# Mutations in an antibody Fv against ribosomal protein L21

The target was 50S ribosomal protein L21 from Thermodesulfobium.

Target sequence: MVYVLKIRGKEFLAAPGDKIKVPFIEGLSVGEKFVVENALVFDEEPEIRTSNVETLVEGSGKERTVIAFKYRPKKGYRNKKGNRQKFTLLRVSKI

Starting Fv, numbered sequentially along each chain: VH: EVQLQQSGPELVKPGASVKISCKASGYTITRLYMNWVKQSHGKSLEWIGDIYAKKGKTSYNQKFKARATLTVDKSSSTAYMELRSLTSEDSAVYYCVKRVVSRQGAGIEYVWGTGTTVTVSS VL: DIVMTQSPASLAVSLGQRATISCRASKSVKLGNLYALHWYQQKPGQPPKLLIYLSKFLASGVPVRFSGSGSGTDFTLNIHPVEEEDVATYYCQHYENRRSTFGSGTKLEIK

Here is the predicted structure of the unmutated complex.
Amino acid sequence: MVYVLKIRGKEFLAAPGDKIKVPFIEGLSVGEKFVVENALVFDEEPEIRTSNVETLVEGSGKERTVIAFKYRPKKGYRNKKGNRQKFTLLRVSKI
Amino acid sequence: EVQLQQSGPELVKPGASVKISCKASGYTITRLYMNWVKQSHGKSLEWIGDIYAKKGKTSYNQKFKARATLTVDKSSSTAYMELRSLTSEDSAVYYCVKRVVSRQGAGIEYVWGTGTTVTVSS
Amino acid sequence: DIVMTQSPASLAVSLGQRATISCRASKSVKLGNLYALHWYQQKPGQPPKLLIYLSKFLASGVPVRFSGSGSGTDFTLNIHPVEEEDVATYYCQHYENRRSTFGSGTKLEIK
């Protein structure tokens, strides 16, 4: 069984039990349930179905964008903080 | 890994029938949902129909419905396509095609059989 | 029945350039939040091989130089950069509700 999840305008392929890194979702705490609506469900049945898919919030964090590192040559070579994209970690339910 | 092995080439006369086999192998194959596709002269692809063995259900393209019969032998994991009343327009390569869903890495694939060339002699 | 209109019929592209192949459906192929439109590559003497499914997802083992886009009825397969191994015929397909139709194919050649 494989799901196609749409989260924050992006599509993710996930099987039950997978972890996925998605764009940051405000207002979620670790251990909280997050339901993805209208997911596509692919399994051994001929028909491709839609269903709501439950996930569990496992964390959040920030990533550094690579572009911010390469073009900061100043006298004294001080780096500014790079832009960091926030993310949320979701675990897809095994149900 | 799923593999679909088809029967060998067929040379037949107009008006005859042909029955093509497609044997599925792999860890995940316990029930067959199989599609059949015709390809004329390495160009046009036409869907013939599908069969879902678990519920004994078939679906056919109307172009083929009167002449095609899809069956499955679950014990051997083999699907069959029979095409009757052959004409020169039926000379083509015939494929079985199966959707495979990966449990790990969240992948979807469409596995095509090896192909069976049918030649209807004039 | 959905008719898949594919263009161009043939396309010659220099190595390293971009190839763009179009597919238009006679009506919407929407499936949930995605589109039930797939792209295949077929080399001579071989069965078709899945490249892109649901208009945009790469099949396993397909290089990232292949990409799919589009919505509603209009869809595009892009190949950039084009390499010698990409000489093939490309097909779009709609498959939904136990019915399937294919585009007529686009033959890609290297200039």
């Amino acid at each position: 069984m494989v799901y196609v999840l749409k989260i924050r305008g992006k599509e993710f392929l996930a099987a039950p039990g997978d972890k996925i890194k998605v764009p940051f979702i405000e207002g979620l705490s670790v251990g909280e349930k997050f339901v993805v609506e209208n997911a596509l469900v692919f399994d051994e049945e001929p028909e491709i179905r839609t269903s709501n898919v439950e996930t569990l919030v496992e964390g959040s964090g920030k990533e550094r964008t690579v572009i911010a590192f390469k073009y900061r040559p100043k006298k004294g070579y001080r780096n500014k903080k790079g832009n960091r994209q926030k993310f949320t970690l979701l675990r897809v339910s095994k149900i | 890994e799923v593999q679909l092995q088809q029967s060998g080439p067929e040379l037949v006369k107009p008006g005859a029938s042909v029955k093509i086999s497609c044997k599925a192998s792999g860890y995940t194959i316990t029930r067959l949902y199989m599609n059949w596709v015709k390809q004329s002269h390495g160009k046009s692809l036409e869907w013939i129909g599908d069969i879902y063995a678990k519920k004994g259900k078939t679906s056919y393209n109307q172009k083929f419905k009167a002449r095609a019969t899809l069956t499955v032998d679950k014990s051997s994991s083999t699907a069959y396509m029979e095409l009757r009343s052959l004409t020169s327009e039926d000379s083509a390569v015939y494929y079985c095609v199966k959707r495979v869903v990966s449990r790990q890495g969240a992948g979807i694939e469409y596995v095509w059989g090896t192909g069976t060339t049918v030649t209807v002699s004039s | 029945d959905i008719v898949m209109t594919q263009s161009p019929a043939s396309l010659a592209v220099s190595l390293g350039q971009r190839a763009t192949i179009s597919c238009r459906a006679s009506k919407s192929v929407k499936l949930g939040n995605l589109y039930a439109l797939h792209w295949y590559q077929q080399k001579p003497g071989q069965p078709p091989k899945l490249l892109i499914y649901l208009s945009k997802f790469l099949a396993s083992g397909v290089p990232v130089r292949f990409s799919g886009s589009g919505s509603g009825t209009d869809f595009t397969l892009n190949i950039h950069p084009v390499e010698e191994e990409d000489v093939a015929t490309y097909y779009c397909q709609h498959y939904e509700n136990r019915r399937s139709t294919f585009g007529s194919g686009t033959k890609l050649e290297i200039k």

All structures and changes in binding described here came from prediction rather than measurement.

## Heavy-chain T30I

Checked in silico, heavy-chain T30I looked neutral for binding. T30, in CDR-H1, only grazed target E44, and isoleucine made no lasting contact, so little was apparently at stake. The starting design remained the parent sequence.

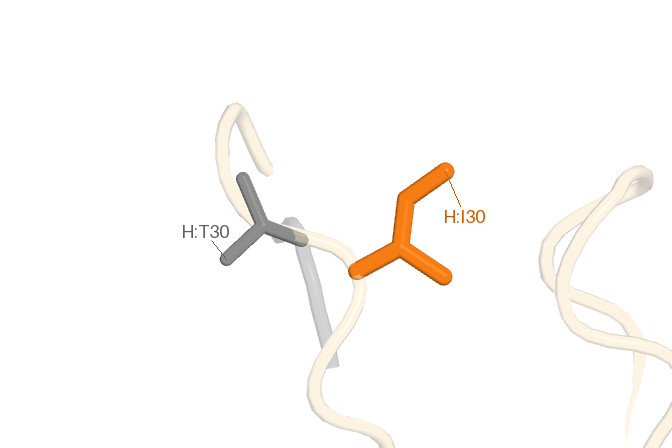
Heavy-chain T30I, with the old binder laid onto the new pose (old side chain gray, new orange; target residues, blue in close-ups, are too distant to be drawn here). Only one of the repeated predictions is pictured each time, with dashes for its possible hydrogen bonds; some don't hold up in repeat predictions, and the text doesn't count them.

## Heavy-chain Y52M + A106I + light-chain L54N

With heavy-chain Y52M + A106I + light-chain L54N in place, predicted binding was far weaker than for the parent sequence. Heavy-chain Y52 had hydrogen-bonded to target E45 and rested against E45 and P46. Heavy-chain A106 had met target L13, while light-chain L54 had covered target L40 and F42. A polar asparagine may suit that hydrophobic patch poorly, but the design could not be placed reliably and the cause was unresolved.

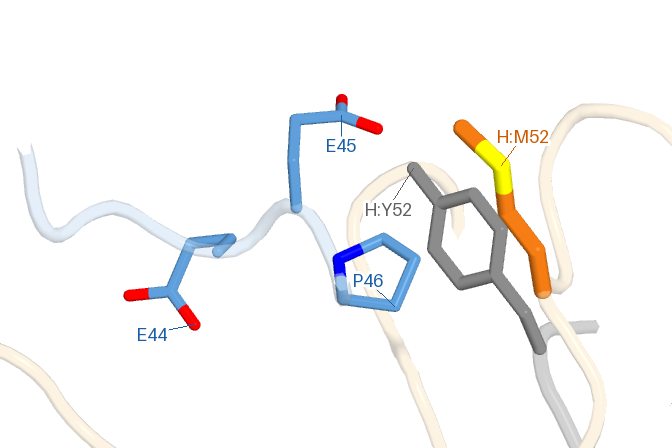
Heavy-chain Y52M with target E44, E45 and P46.

## Heavy-chain R103F

Heavy-chain R103F seemed inconsequential for predicted binding. This CDR-H3 arginine brushed target A15, and phenylalanine merely brushed target M1 instead, probably burying too little of its ring to matter.

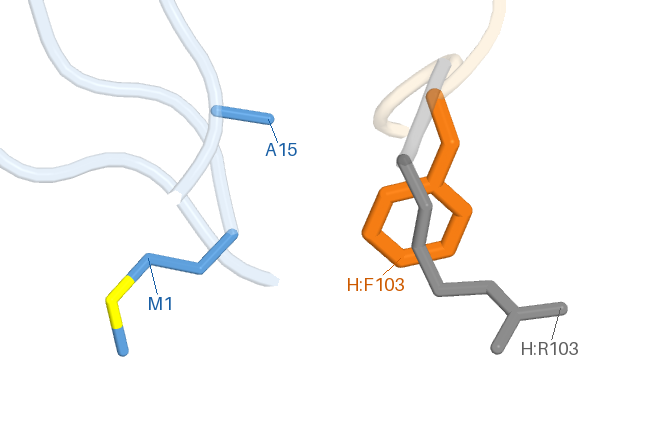
Heavy-chain R103F with target M1 and A15.

## Heavy-chain R99Y + V101K + A106W

Benchmarked against the parent sequence, heavy-chain R99Y + V101K + A106W ranked lower for predicted binding. In CDR-H3, R99 had hydrogen-bonded to the backbone of target D43 and E45, V101 had nestled against target M1, V2, F42 and D43, and A106 had touched target L13. The new pose was uncertain. Lost hydrogen bonds, a charge in a largely nonpolar site and tryptophan's bulk were all plausible causes.

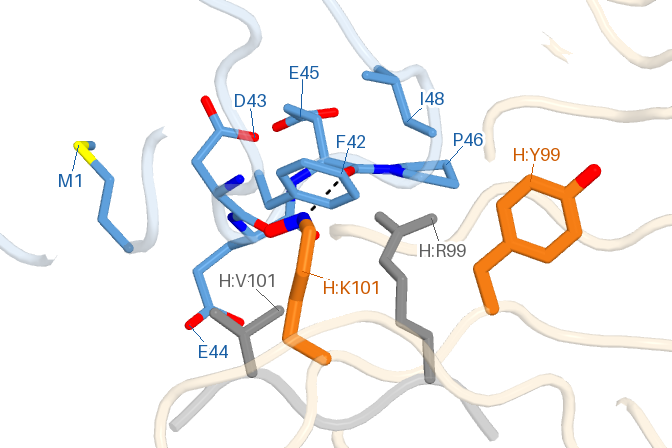
Heavy-chain R99Y + V101K with target residues including M1, F42, D43 and E45.

## Heavy-chain Y33R + V101P + light-chain G32N

In this binder, heavy-chain Y33R + V101P + light-chain G32N sharply reduced predicted binding. Heavy-chain Y33 had lain against target P46, whereas light-chain G32 only skimmed target L40 and T50. No dependable pose emerged. Removing the aromatic ring or constraining CDR-H3 with proline may have disrupted packing.

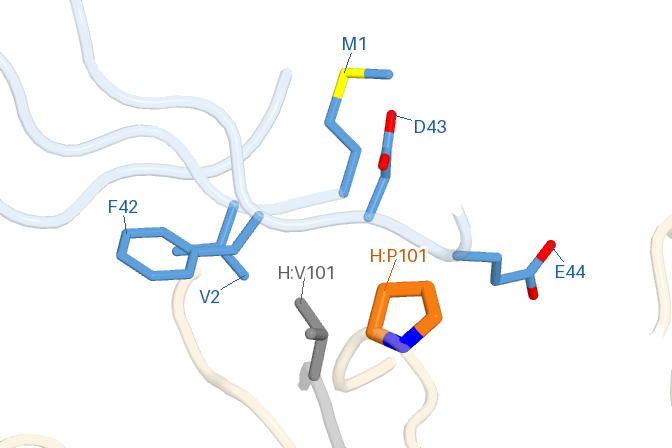
Heavy-chain V101P with target M1, V2, F42, D43 and E44.

## Heavy-chain Y52K + R99V + light-chain R98S

In silico, heavy-chain Y52K + R99V + light-chain R98S looked like a downgrade. The original residues all engaged the target's D43–P46 loop. The new geometry was unresolved, but a valine side chain cannot supply arginine's hydrogen bonds to that backbone.

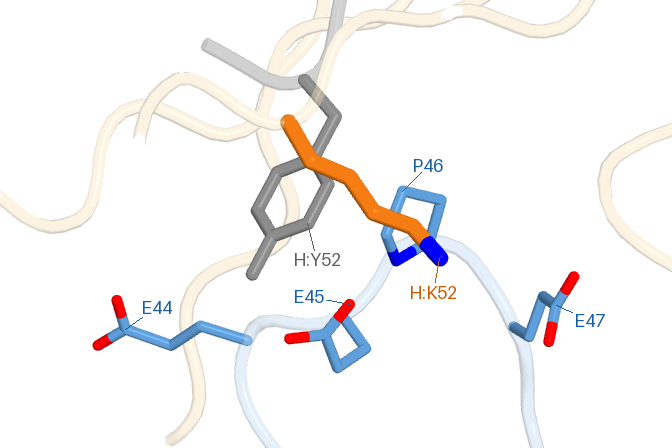
Heavy-chain Y52K, within the combined design, with target E44, E45, P46 and E47.

## Heavy-chain Y52K

With heavy-chain Y52K alone, computed binding was about the same as for the parent sequence. This CDR-H2 lysine kept the packing against target P46 and replaced the hydrogen bond to E45 with salt bridges to E45 and E47. Perhaps offsetting this, heavy-chain K54 lost its bridge to target E45 and heavy-chain V101 lost its packing against target F42. The preceding decline therefore probably required one or both of the other mutations.

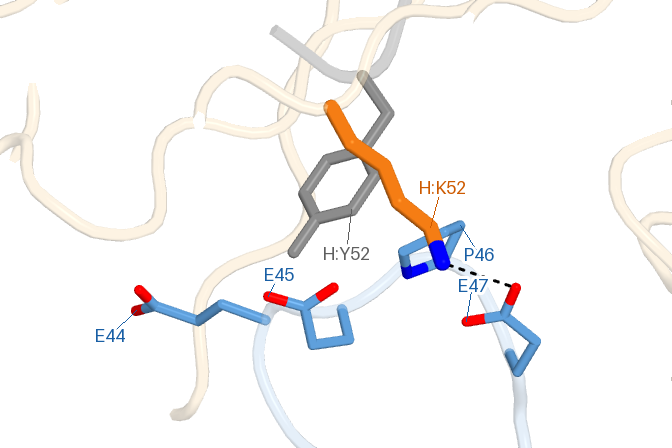
Heavy-chain Y52K with target E44, E45, P46 and E47.

## Heavy-chain Y52F + R99E + R103Y

Placed in the parent sequence, heavy-chain Y52F + R99E + R103Y seemed highly unfavorable to predicted binding. Y52F removed the hydroxyl available to target E45, and R103Y altered a marginal contact with target A15. No trustworthy pose was obtained, but R99E was the likeliest cause, since it replaced a hydrogen-bond donor with a negative charge beside an acidic loop.

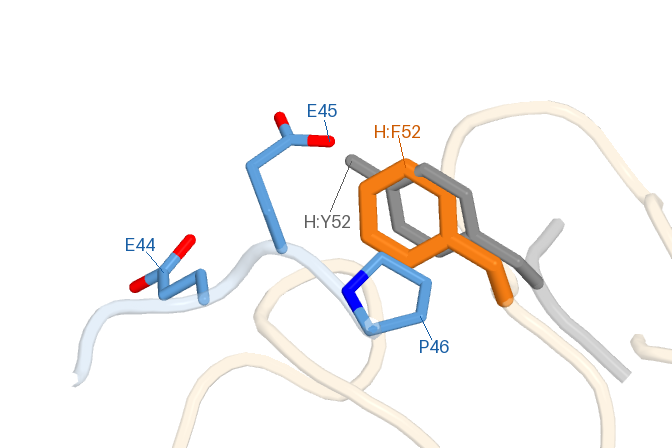
Heavy-chain Y52F, laid onto the earlier design's pose, with target E44, E45 and P46.

## Light-chain R98L

Against the parent sequence, light-chain R98L ranked about equally for predicted binding. Both side chains at this CDR-L3 position leaned on target P46, suggesting that the contact needed aliphatic surface more than charge. Heavy-chain Y27 gained a hydrogen bond to target E44, without evident benefit.

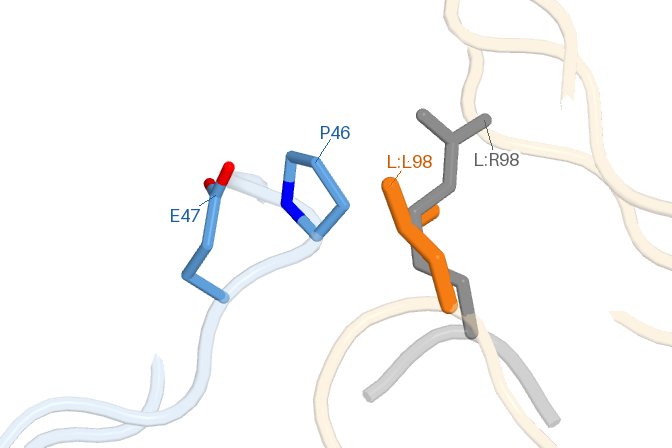
Light-chain R98L with target P46 and E47.

## Heavy-chain Y52D + A106G + light-chain S100A

Heavy-chain Y52D + A106G + light-chain S100A did not appreciably alter modelled binding. In the heavy chain, D52 still met target P46 but no longer engaged E45, K54 lost its salt bridge to target E45, and G106 scarcely reached target L13. Light-chain position 100 made no persistent contact either way. The contacts did not explain why these losses were tolerated.

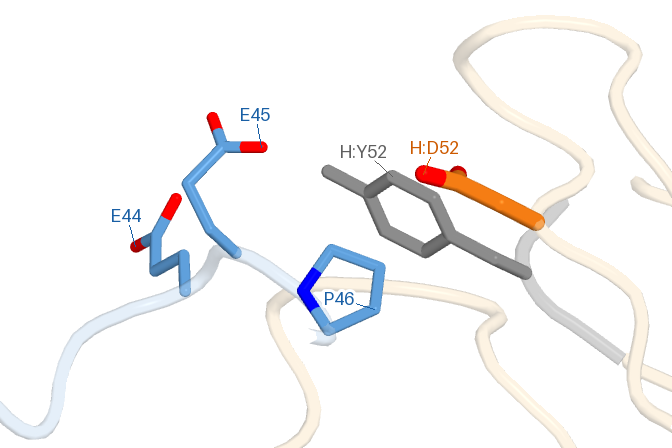
Heavy-chain Y52D with target E44, E45 and P46.

## Heavy-chain K54Y

Checked computationally, heavy-chain K54Y looked neutral. The CDR-H2 salt bridge to target E45 disappeared and tyrosine found no stable partner, while heavy-chain Y27 gained a hydrogen bond to target E44. The bridge was apparently dispensable or compensated.

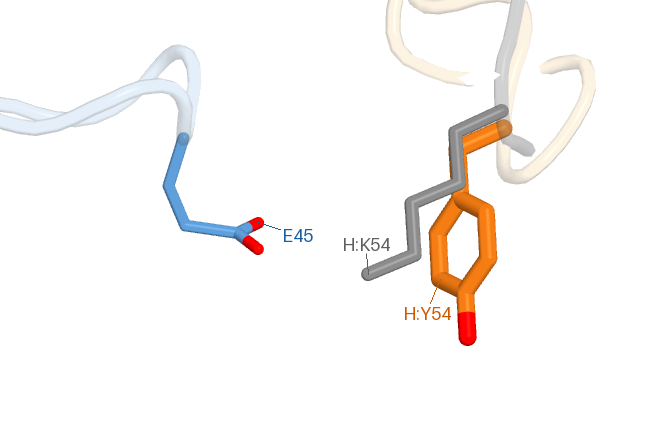
Heavy-chain K54Y with target E45.

## Heavy-chain T28W + R99Y + V101L

With heavy-chain T28W + R99Y + V101L in place, predicted binding was far weaker than for the parent sequence, still the starting design. T28 had only grazed target E44, so losing R99's hydrogen bonds or crowding V101's site near target V2 and F42 seemed likelier explanations. The pose was too uncertain to distinguish them.

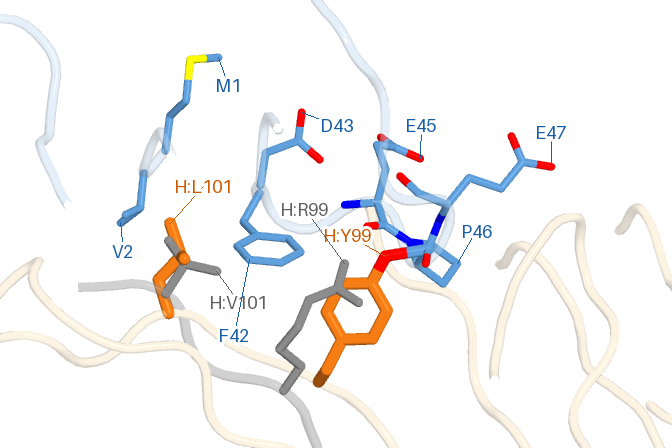
Heavy-chain R99Y + V101L with target residues including V2, F42, D43 and E45.

## Light-chain N33F

Light-chain N33F appeared favorable to predicted binding. The CDR-L1 asparagine had contacted only target K6, whereas phenylalanine spread across target V4, L5, K6, E11 and L40. Its ring probably buried nonpolar strand surface, including the aliphatic stems of the charged residues. This design became the parent sequence.

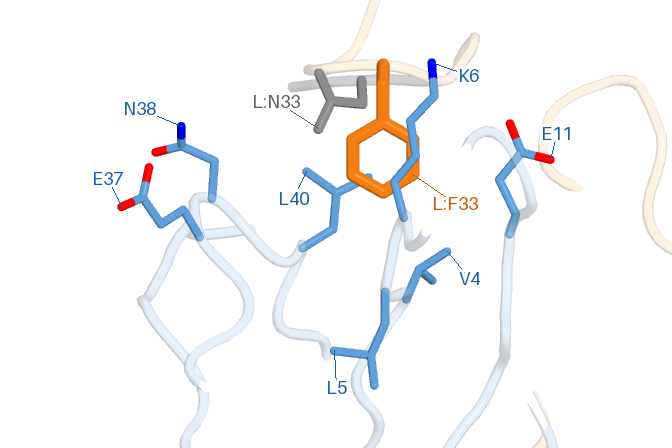
Light-chain N33F with target residues including V4, L5, K6, E11 and L40.

## Heavy-chain S102D

Compared with the new parent sequence, heavy-chain S102D ranked about equally for computed binding and was not retained. Serine and aspartate alike only skimmed target V2, consistent with a peripheral CDR-H3 position. Light-chain K56 lost its packing against target E11 at no apparent cost.

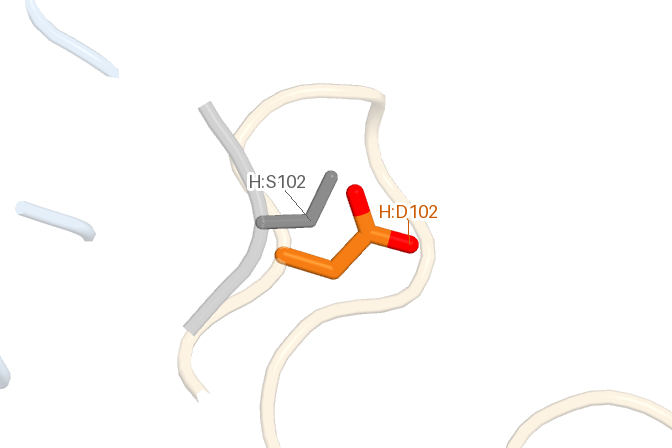
Heavy-chain S102D, with no target residue near enough to be drawn.

## Heavy-chain Y33V + Y52R + light-chain L34R

In this binder, heavy-chain Y33V + Y52R + light-chain L34R reduced predicted binding. Heavy-chain V33 and R52 kept contact with target P46, now joined by heavy-chain R99, and R52 formed salt bridges to target E45 and E47. Light-chain R34 bridged to target E11 and still met L40, but gave up leucine's packing against V4 and E11. Light-chain F33 and K56 also lost packing against target L5 and E11, respectively. The new charge pairs apparently did not repay the lost nonpolar contact.

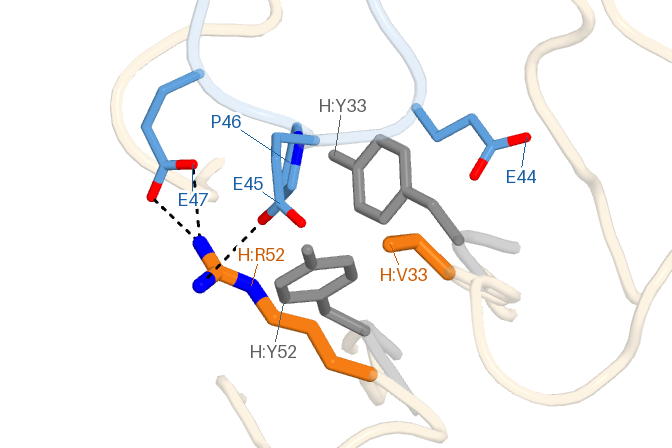
Heavy-chain Y33V + Y52R with target E44, E45, P46 and E47.

## Heavy-chain K57E + R103Q + G107T

In silico, heavy-chain K57E + R103Q + G107T looked like an upgrade. Q103 settled against target A15, which arginine had only brushed. Position 57 still made no sustained contact, and T107, like glycine, grazed target V2. Elsewhere in heavy-chain CDR-H3, V101 gained a backbone hydrogen bond to target E44, and A106 and I108 gained packing against target V2. The loop may have seated more closely, though no mutation could be credited alone. All three were carried forward.

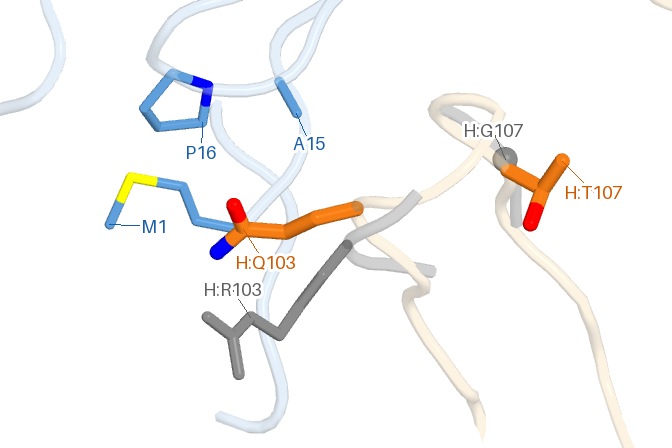
Heavy-chain R103Q + G107T with target M1, A15 and P16.

## Heavy-chain R31N + Y52D + Q104K

With heavy-chain R31N + Y52D + Q104K in place, predicted binding was stronger than for the parent sequence. In CDR-H1, R31 had formed a salt bridge to target E45. The shorter N31 lay against target E44 and E45, hydrogen-bonding to E45 and the E44 backbone. Heavy-chain T30 gained a backbone hydrogen bond to target E44 as heavy-chain V101 lost its own.

Heavy-chain D52 kept contact with target P46 but traded a hydrogen bond to E45 for a potentially repulsive approach, while position 104 remained without lasting contact. The CDR-H1 network may have outweighed that repulsion, although the mutations were not separated. All three were retained.

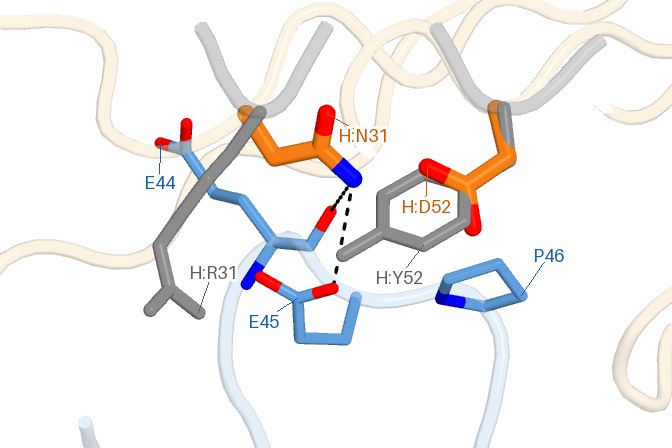
Heavy-chain R31N + Y52D with target E44, E45 and P46.

## Final design and target preferences

The best design combined light-chain N33F with heavy-chain R31N + Y52D + K57E + R103Q + Q104K + G107T. Its interface was modelled confidently, and its predicted binding far exceeded that of the starting Fv.

Final sequence: VH: EVQLQQSGPELVKPGASVKISCKASGYTITNLYMNWVKQSHGKSLEWIGDIDAKKGETSYNQKFKARATLTVDKSSSTAYMELRSLTSEDSAVYYCVKRVVSQKGATIEYVWGTGTTVTVSS VL: DIVMTQSPASLAVSLGQRATISCRASKSVKLGFLYALHWYQQKPGQPPKLLIYLSKFLASGVPVRFSGSGSGTDFTLNIHPVEEEDVATYYCQHYENRRSTFGSGTKLEIK

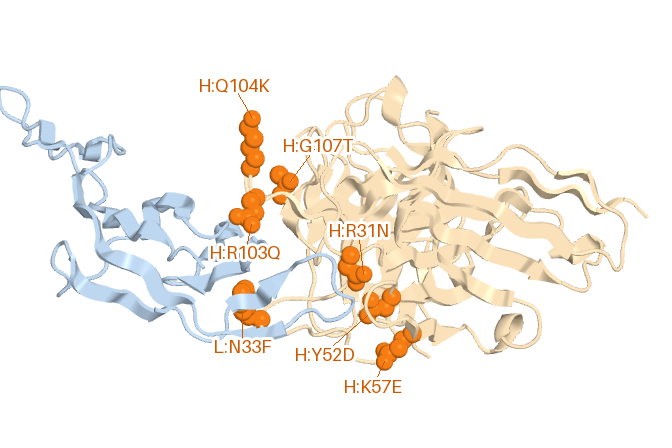
The final complex, with the target pale blue, the binder pale orange and side chains differing from the start as orange spheres.

On the target's strands, the predictions favored hydrophobic coverage. Aromatic light-chain F33, the only individually isolated gain, joined light-chain L34 over target V4 and L40. Light-chain L54 met target F42, and light-chain F57 covered target V4, E11 and L13. Aliphatic heavy-chain V101, A106 and I108 covered the patch around target V2, L13 and F42.

At the target's acidic D43–E47 loop, the predictions favored hydrogen-bond donors: heavy-chain R99 for the backbone, and heavy-chain Y27, T30 and N31 around target E44. Heavy-chain Y33 supplied a ring against target P46. Heavy-chain K98 and K54 paired with target E44 and E45, but designs adding salt bridges from heavy-chain position 52 showed no predicted gain.

The predictions disfavored every design that replaced heavy-chain Y33, R99 or V101, or put a polar residue at light-chain L34 or L54, although these changes always came with others. They favored preserving that core and extending packing and hydrogen bonding around it.